An antibody Fv against a Chloroflexota nucleotidyltransferase domain

The surface this binder covers is made of the side of a helix near the target's N-terminus, the loop leaving that helix, and a strand near the C-terminus. The target is a nucleotidyltransferase domain-containing protein from Chloroflexota, and the sequence may represent just one domain of it. All structures and binding effects here are predictions rather than measurements, and they may be mistaken.

Target sequence: MSAAQKQGVSADTLNKIVEKLVALASPSKIILFGSNARGEATPRSDLDILVIERELTTQHAEALRLGRALRHFMLPIDLVVVSETQFNRYRQVPGTVYYNSQKEGRVLYAQ

Starting Fv: VH: QVQLQESGPGLVKPSQTLSLTCTVSAYSITSEGLWNWIRQHPGKGLEWIGYINAGGNTFYNPSLKSRVTISRDTSKNQFSLKLSSVTAADTAVYYCARLGLSSPANSWGQGTTLTVSS VL: DIQMTQSPSSLSASVGDRVTITCRASQNVLSYLAWYQQKPGKVPKPLIYSASKLHSGVPSRFSGSGSGTDFTLTISSLQPEDVATYFCHQSYSRPFTFGAGTKLELK

The predicted pose of the binder on its target:
Amino acid sequence: MSAAQKQGVSADTLNKIVEKLVALASPSKIILFGSNARGEATPRSDLDILVIERELTTQHAEALRLGRALRHFMLPIDLVVVSETQFNRYRQVPGTVYYNSQKEGRVLYAQ
Amino acid sequence: QVQLQESGPGLVKPSQTLSLTCTVSAYSITSEGLWNWIRQHPGKGLEWIGYINAGGNTFYNPSLKSRVTISRDTSKNQFSLKLSSVTAADTAVYYCARLGLSSPANSWGQGTTLTVSS
Amino acid sequence: DIQMTQSPSSLSASVGDRVTITCRASQNVLSYLAWYQQKPGKVPKPLIYSASKLHSGVPSRFSGSGSGTDFTLTISSLQPEDVATYFCHQSYSRPFTFGAGTKLELK
């Protein structure tokens, strides 16, 4: 854990991001995935975060709204927002972000 | 710093609707935070009723969900609880509170006693 | 619903004693665990957040430990002003839930 933290975003920063998302949205789960979850992050790496919401009408608009709220962290956050239905539908399809986040992701927050 | 104050009636008759308001000062309820209602029955533990978050989303304890509504008035920086069809079992001290998940954010009102009595 | 089981339900101890109160969650709550102190007629006062982090102004004799399902609040040397009821609280999964409390008294 310590070595992975030195190569990526601190746990304290991740906690602040999670709390912001929970304060502004209805996440049932928040998952860190990609290089930061694998402990392989570099300074150029995106911070890959999947936000799963129970009900979601417009995926793109929600991702923009939450992305704007996270801009003050000054981090390259790649935010993916989906419904539980869509996540469950595609989580077993290889090559999707849903599959990858389930396989290698680290749960930061659940319901 | 962040200050919360409950207001509402101290006595409600059975079957009526309890209505409580929390006035928040020194911090905007739309900025950040989870804005909670919590109650404590006489001589017993604490029960989470629900919250409204800074984004306006509400979440309720399933044990009360059919009877509870939490709302807000952002222009007055207030959030409110309505609990319908009250019985003696709803007699408690009611608190409003800002609670963090993993942060030190933690502020409680003084509490207001609600008694349900004919 | 995640049930929070505290033990003991009550205890008596002497000034200077080391006091340990436990809280067990029925499901993994990671580190989304807080401890509160409540004195009669008062609002709950936060002691510990994120399982082990001390709230500002809380005496250093208080500490929290654990993660996942098993958590401990420790008072290293009991003082008379520590007589109170202590609650744990999980904020991992809604509904957020509290333990039933541990009443601490002086011998």
């Amino acid at each position: 854990m310590s070595a992975a933290q030195k190569q990526g975003v601190s746990a304290d920063t991740l906690n602040k991001i999670v709390e912001k998302l929970v304060a502004l949205a209805s996440p049932s789960k928040i998952i860190l995935f990609g290089s930061n979850a694998r402990g392989e992050a570099t300074p150029r790496s995106d911070l890959d975060i999947l936000v799963i919401e129970r009900e979601l009408t417009t995926q793109h608009a929600e991702a923009l709204r939450l992305g704007r709220a996270l801009r003050h962290f000054m981090l390259p956050i790649d935010l993916v927002v989906v419904s539980e239905t869509q996540f469950n539908r595609y989580r077993q399809v290889p090559g999707t972000v849903y599959y990858n986040s389930q396989k290698e992701g680290r749960v930061l927050y659940a319901q | 710093q962040v200050q919360l104050q409950e207001s509402g009636p101290g006595l409600v008759k059975p079957s009526q609707t309890l209505s409580l308001t929390c006035t928040v000062s020194a911090y905007s309820i739309t900025s950040e935070g989870l804005w909670n209602w919590i109650r404590q029955h006489p001589g017993k533990g604490l029960e989470w009723i629900g919250y409204i978050n800074a984004g306006g989303n509400t979440f309720y304890n399933p044990s009360l969900k059919s009877r509870v509504t939490i709302s807000r008035d952002t222009s007055k920086n207030q959030f409110s609880l309505k609990l319908s069809s009250v019985t003696a079992a709803d007699t408690a001290v009611y608190y409003c509170a800002r609670l963090g998940l993993s942060s030190p954010a933690n502020s409680w009102g003084q509490g207001t006693t609600l008694t349900v009595s004919s | 619903d995640i049930q929070m089981t505290q033990s003991p339900s009550s205890l008596s101890a002497s000034v200077g004693d080391r006091v340990t109160i436990t809280c067990r969650a029925s499901q993994n709550v990671l580190s989304y665990l807080a401890w509160y102190q409540q004195k009669p007629g008062k609002v709950p006062k936060p002691l510990i957040y994120s399982a082990s982090k001390l709230h500002s102004g809380v005496p250093s004799r208080f500490s929290g430990s654990g993660s996942g399902t098993d958590f401990t609040l420790t008072i290293s040397s009991l003082q008379p002003e520590d007589v109170a009821t202590y609650f744990c609280h999980q904020s991992y999964s809604r509904p957020f839930t509290f333990g039933a409390g541990t009443k601490l008294e002086l011998k």

Numbering runs sequentially along each chain rather than following an antibody scheme. Binder residues are marked VH or VL, and unmarked residues belong to the target. In the starting model, VH lies over the helix and loop, around E19, V22, A23 and S26, while VL meets the stretch from L108 to Q111. Each variant is made from, and compared with, the best design so far, which we call the parent.

VH S31H leaves predicted binding to the target about unchanged. This CDR-H1 serine only brushes K20, and histidine does the same. Next door, VH E32 gains a salt bridge with K20, but with no evident overall benefit. The position seems peripheral enough to accept a larger side chain, and the parent stays.

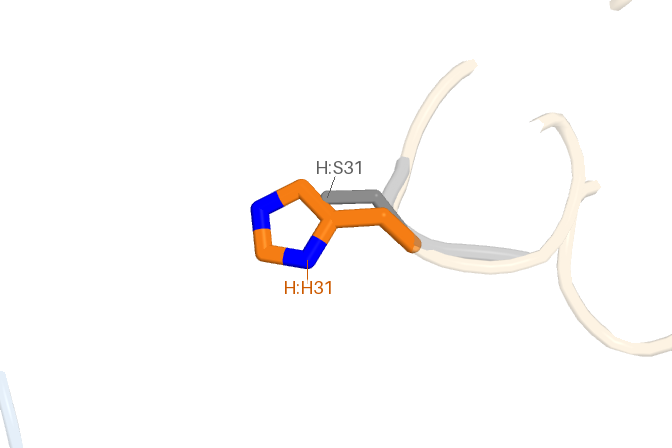
VH S31H has no target residue near enough to draw; in the close-ups, the old side chain is gray, the new one orange and target residues blue. Dashes in these pictures mark polar contacts in a single prediction; a bond that most other predictions lack is treated as absent in the text.

With VH L101N, the binder is predicted to grip the target far worse. In the parent, this CDR-H3 leucine rests against E19, V22 and Y109, spanning helix and strand, and its backbone hydrogen-bonds to E19. The variant has no reliable modelled placement, so we cannot read its contacts. Asparagine is similar in size but polar, which suggests that this spot needs a hydrophobic side chain. We keep leucine.

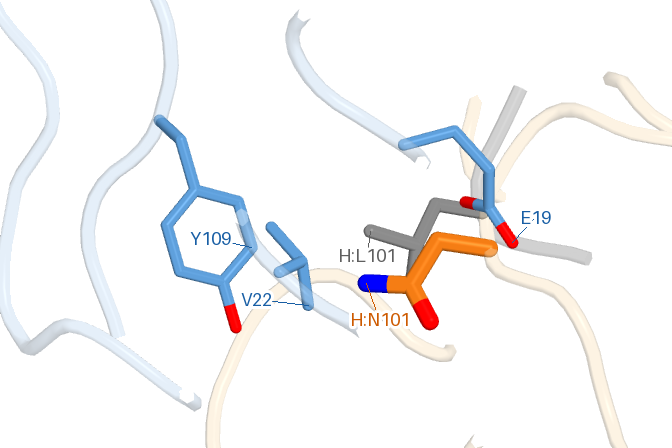
VH L101N with target residues E19, V22 and Y109.

The sequence containing VL S93E is expected to bind much more loosely, and is dropped. The CDR-L3 serine lies against Q111, whereas the glutamate version finds no dependable position on the target. Added length or negative charge may be unwelcome here, though so modest a contact does not explain so large a loss.

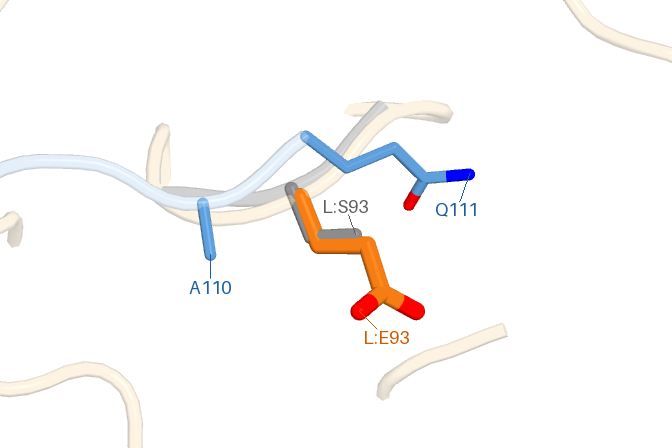
VL S93E, overlaid on the parent's pose, with target residues A110 and Q111.

Carrying VH G100L + VL L30F + VL S91D + VL R94W, the binder is probably far weaker than the parent, which stays. The first three positions only graze the target: VH G100 at E19, VL L30 at V107 and L108, and VL S91 at Y109. VL R94 hydrogen-bonds to the backbone of P27. No trustworthy complex emerges for the variant. Crowding, a poorly solvated charge or loss of the arginine's bond could each contribute, and we cannot separate them.

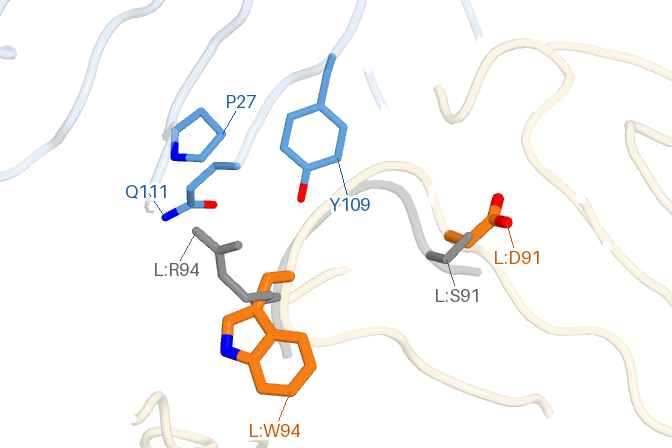
VL R94W and VL S91D, overlaid on the parent's pose, with target residues P27, Y109 and Q111.

Relative to the parent, VH E32R makes a much poorer predicted binder. The CDR-H1 glutamate sits at the edge of K20 and A23, and with arginine the binding arrangement becomes uncertain. A likely reason is electrostatic: a negative charge that complements K20 becomes a positive one that repels it. The replacement is set aside.

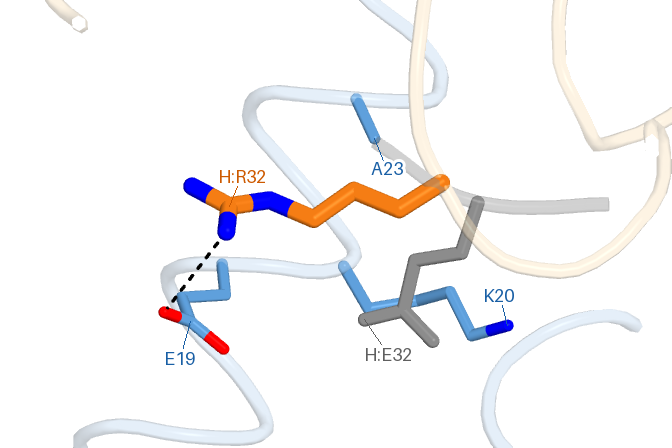
VH E32R with target residues E19, K20 and A23.

If VH S102N is made, binding is likely to be better. This CDR-H3 serine touches N15 and bonds to E19 through its backbone. Asparagine gives up that backbone bond, but stays against N15 and now hydrogen-bonds to it. Amides can both donate and accept hydrogen bonds, so the pairing plausibly accounts for the gain. Elsewhere, VH E32 settles against K20, and VL R94 trades its bond to P27 for one from its own backbone to Q111. This variant becomes the parent.

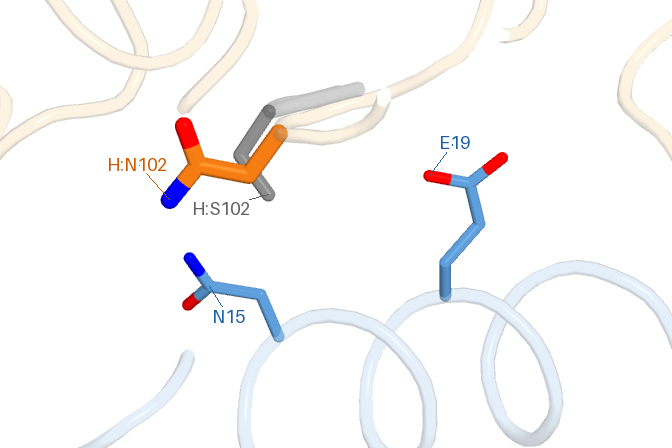
VH S102N with target residues N15 and E19.

VH E32I greatly weakens predicted binding. In the current parent, the glutamate lies along K20 and forms a salt bridge with it; the isoleucine variant cannot be placed with any certainty. Isoleucine could offer nonpolar contact to the lysine's stem but nothing to its charged tip. Together with the arginine result, this suggests that avoiding repulsion is not enough and the acid itself matters. Glutamate stays.

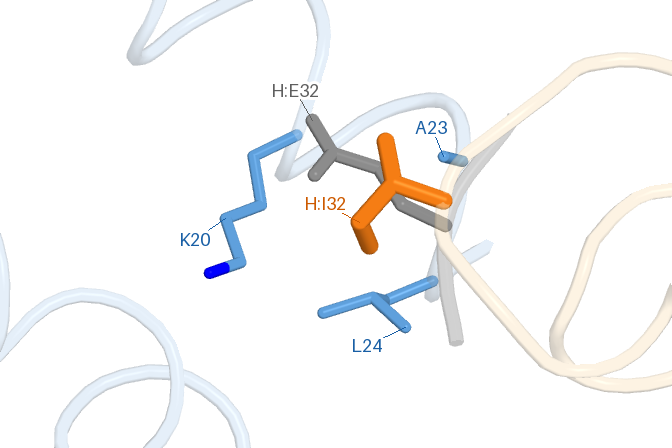
VH E32I with target residues K20, A23 and L24.

With VH F59R, the modelled grip on the target is far worse. The CDR-H2 phenylalanine rests on S26. Arginine loses that contact and brings its positive charge close to the target's R54. VH N57 moves into closer contact with S26, but this apparently cannot offset the lost ring and the repulsion. The parent is retained.

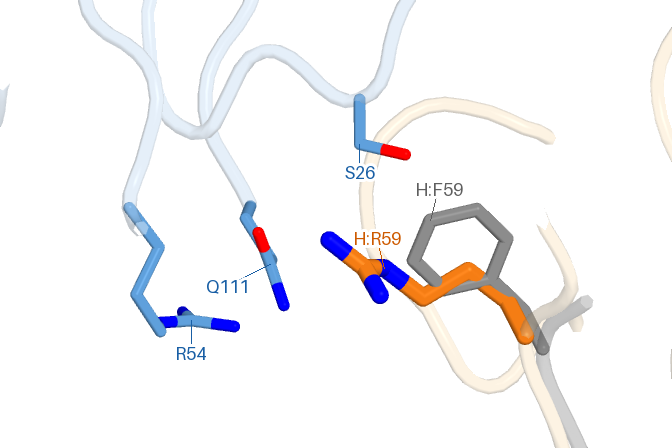
VH F59R with target residues S26, R54 and Q111.

The sequence containing VH S31D + VH N53D + VH N102Q + VL S93F is predicted to bind much more loosely and is not kept. In the parent, VH N53 of CDR-H2 touches A23 and hydrogen-bonds to the backbone of V22, A23 and A25, while VH N102 pairs with N15. VH S31 skims L24, and VL S93 skims A110 and Q111. The variant has no dependable pose. Backbone carbonyls exposed at a helix end want donors, which asparagine supplies and charged aspartate does not. That makes VH N53D a suspect, but any of the replacements could contribute.

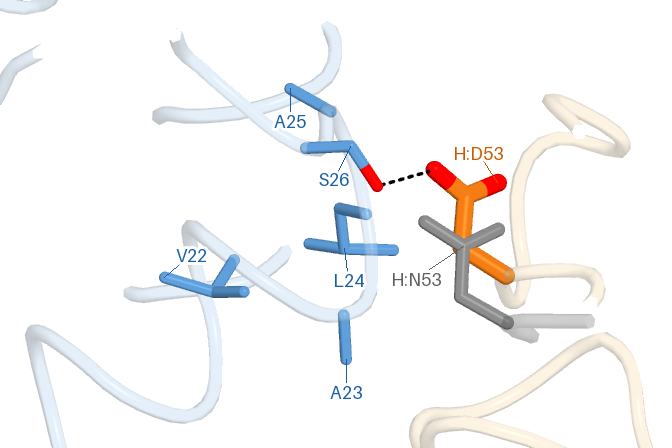
VH N53D with target residues V22, A23, L24, A25 and S26.

Carrying VH N57G + VH G100S + VL Y92W + VL S93N, the binder is probably much weaker, so the parent stands. VH N57 hydrogen-bonds to S26, and VL Y92 lies against Y109 and A110; VH G100 and VL S93 make only glancing contact. Where the variant would sit is unclear. Glycine removes the side chain that bonds to S26, and tryptophan may fit the strand poorly, but neither effect is isolated.

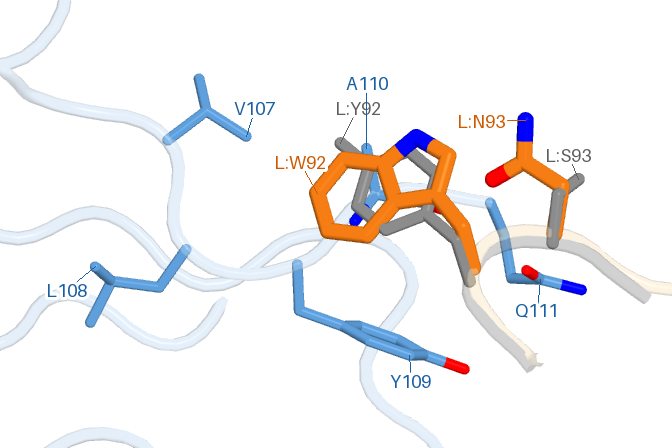
VL Y92W and VL S93N, overlaid on the parent's pose, with target residues V107 through Q111.

Relative to the parent, VH N53Q + VH G55L + VL L30V + VL R94L makes a far poorer predicted binder, and is discarded. VH N53 and VH G55 hold the end of the helix, the glycine through a backbone-to-backbone hydrogen bond with A23. VL R94 now bonds to Y109 and Q111, while VL L30 is marginal. No convincing complex is obtained. Glutamine keeps the amide but moves it outward, and leucine lacks arginine's side-chain donors. Either may disturb the fit, as may the other replacements.

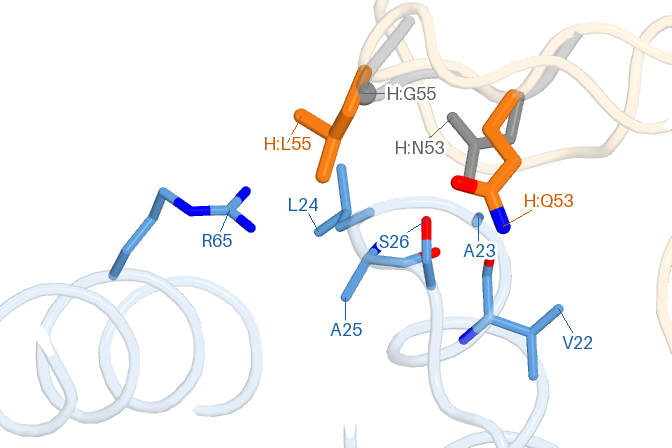
VH N53Q and VH G55L, overlaid on the parent's pose, with target residues V22 through S26 and R65.

If VH G55F is made, binding is likely to be much poorer. The backbone bond to A23 survives, and the new ring reaches L24 and R65, but the binder shifts on the target. Glycine probably allows a close approach or a loop shape that a bulky residue cannot. Notice that added contacts need not help when the whole pose moves to accommodate them. We keep glycine.

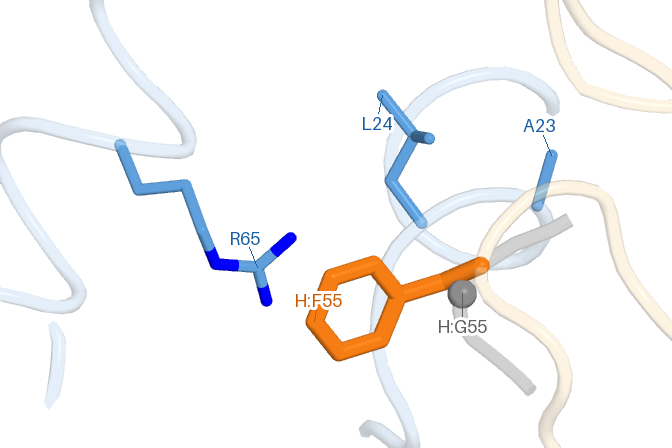
VH G55F with target residues A23, L24 and R65.

VH G33D + VH L34Q + VH S103T + VL S93K sharply weakens predicted binding, leaving the parent in place. VH L34 covers V22 and A23, with VH G33 just reaching A23. VH S103 hydrogen-bonds to E19, and VL S93 sits at the margin of A110 and Q111. The variant's placement is unresolved. Putting polar groups against valine and alanine may be costly, although the group of replacements does not let us assign blame.

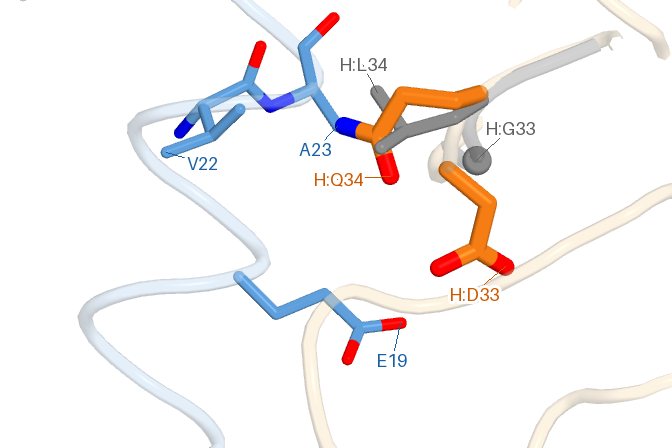
VH L34Q and VH G33D, overlaid on the parent's pose, with target residues E19, V22 and A23.

With VH G100P, the binder is expected to grip the target worse. Glycine and proline both make only faint contact with E19, so contacts do not explain the decline. Proline restricts the backbone and might strain CDR-H3 just before VH L101. The replacement is not carried forward.

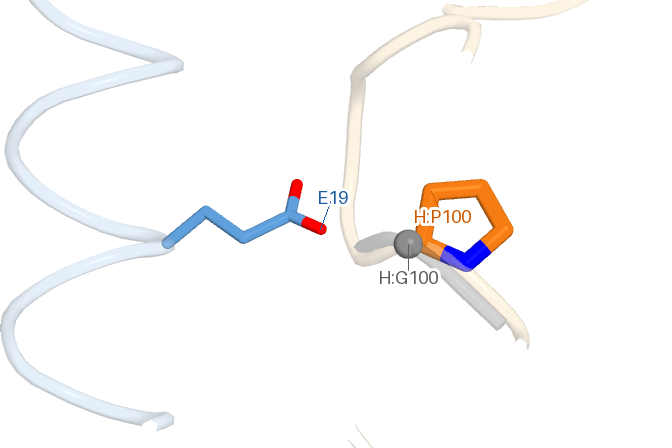
VH G100P with target residue E19.

The sequence containing VH E32D is predicted to bind more tightly. Aspartate, like glutamate, lies against K20 and forms a salt bridge with it. In addition, the backbone of VH S31 now hydrogen-bonds to K20, and VL K53 comes against D12. The shorter acid may let CDR-H1 settle closer while preserving the charge pair that arginine and isoleucine cannot make. This variant becomes the parent.

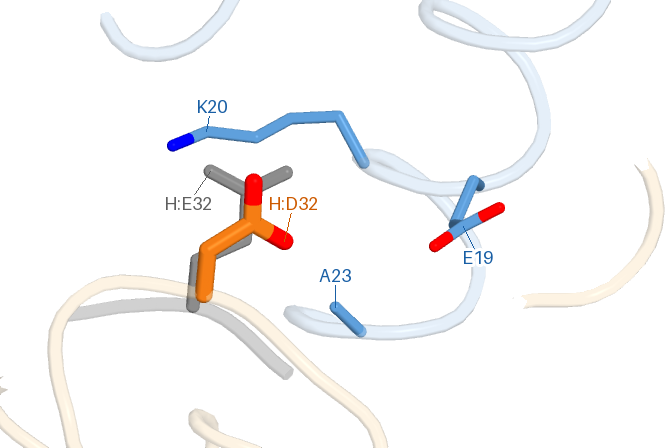
VH E32D with target residues E19, K20 and A23.

Carrying VH N57Y + VH T58I + VL H55Y + VL F96R, the binder is probably stronger than the parent. At VH position 57, a hydrogen bond to S26 gives way to a tyrosine ring lying across L24, A25 and S26. The other three positions have no steady target contact before or after. VH L101 gains contact with E19, while VH A54 loses some with A23. Broader coverage of the loop is an appealing explanation, but the other replacements could act indirectly, so credit belongs to the set. All four are kept.

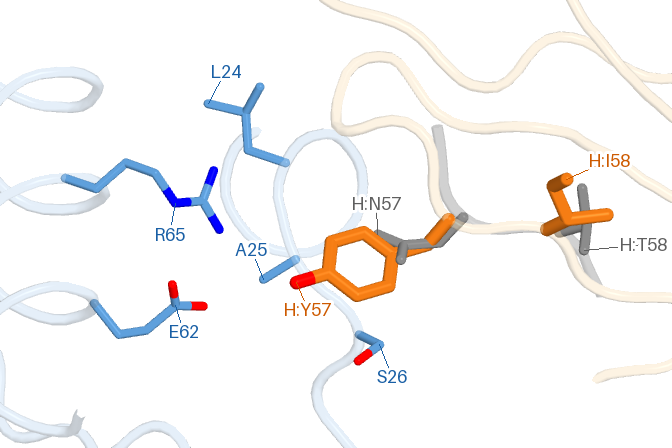
VH N57Y and VH T58I with target residues L24, A25, S26, E62 and R65.

That variant is the best design overall, and its predicted binding is far better than that of the starting Fv, with a confidently modelled interface. It carries VH E32D + VH N57Y + VH T58I + VH S102N + VL H55Y + VL F96R.

Final Fv: VH: QVQLQESGPGLVKPSQTLSLTCTVSAYSITSDGLWNWIRQHPGKGLEWIGYINAGGYIFYNPSLKSRVTISRDTSKNQFSLKLSSVTAADTAVYYCARLGLNSPANSWGQGTTLTVSS VL: DIQMTQSPSSLSASVGDRVTITCRASQNVLSYLAWYQQKPGKVPKPLIYSASKLYSGVPSRFSGSGSGTDFTLTISSLQPEDVATYFCHQSYSRPRTFGAGTKLELK

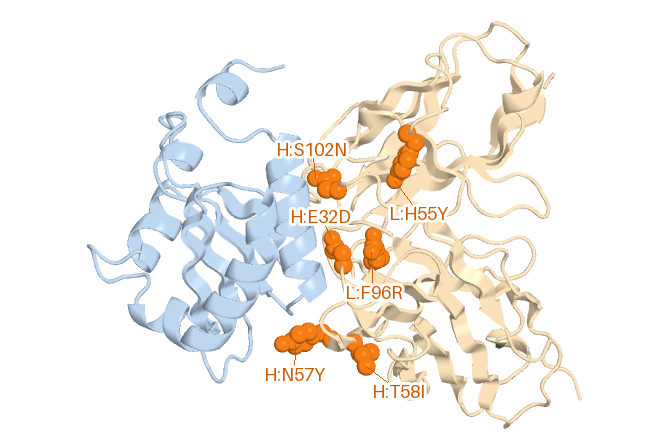
The final complex, with the target in pale blue, the binder in pale orange and side chains that differ from the start as orange spheres.

What does this target want from a binder? Along the helix, the predictions favor an acid at VH 32 facing K20, with aspartate preferred to glutamate, an amide at VH 102 facing N15, and a hydrophobic leucine at VH 101 between V22 and Y109. At the helix end and loop, they favor glycine at VH 55 and phenylalanine at VH 59 over the alternatives tried, and tyrosine at VH 57 as part of its set.

The final model also uses VH L34 against V22 and A23, VH N53 for backbone hydrogen bonds, VH S103 for E19 and VL K53 for a salt bridge with D12. VL Y32, VL Y92 and VL R94 hold the stretch from L108 to Q111. None of these residues is tested alone, so their case rests mainly on modelled contacts.

The predictions disfavor positive charge facing K20 or R54, loss of the acid at VH 32, a polar replacement at VH 101, bulk at VH 55, proline at VH 100 and glutamate at VL 93. Overall, they favor matched charges and closely fitted side chains that leave the backbone hydrogen bonds at the helix end undisturbed.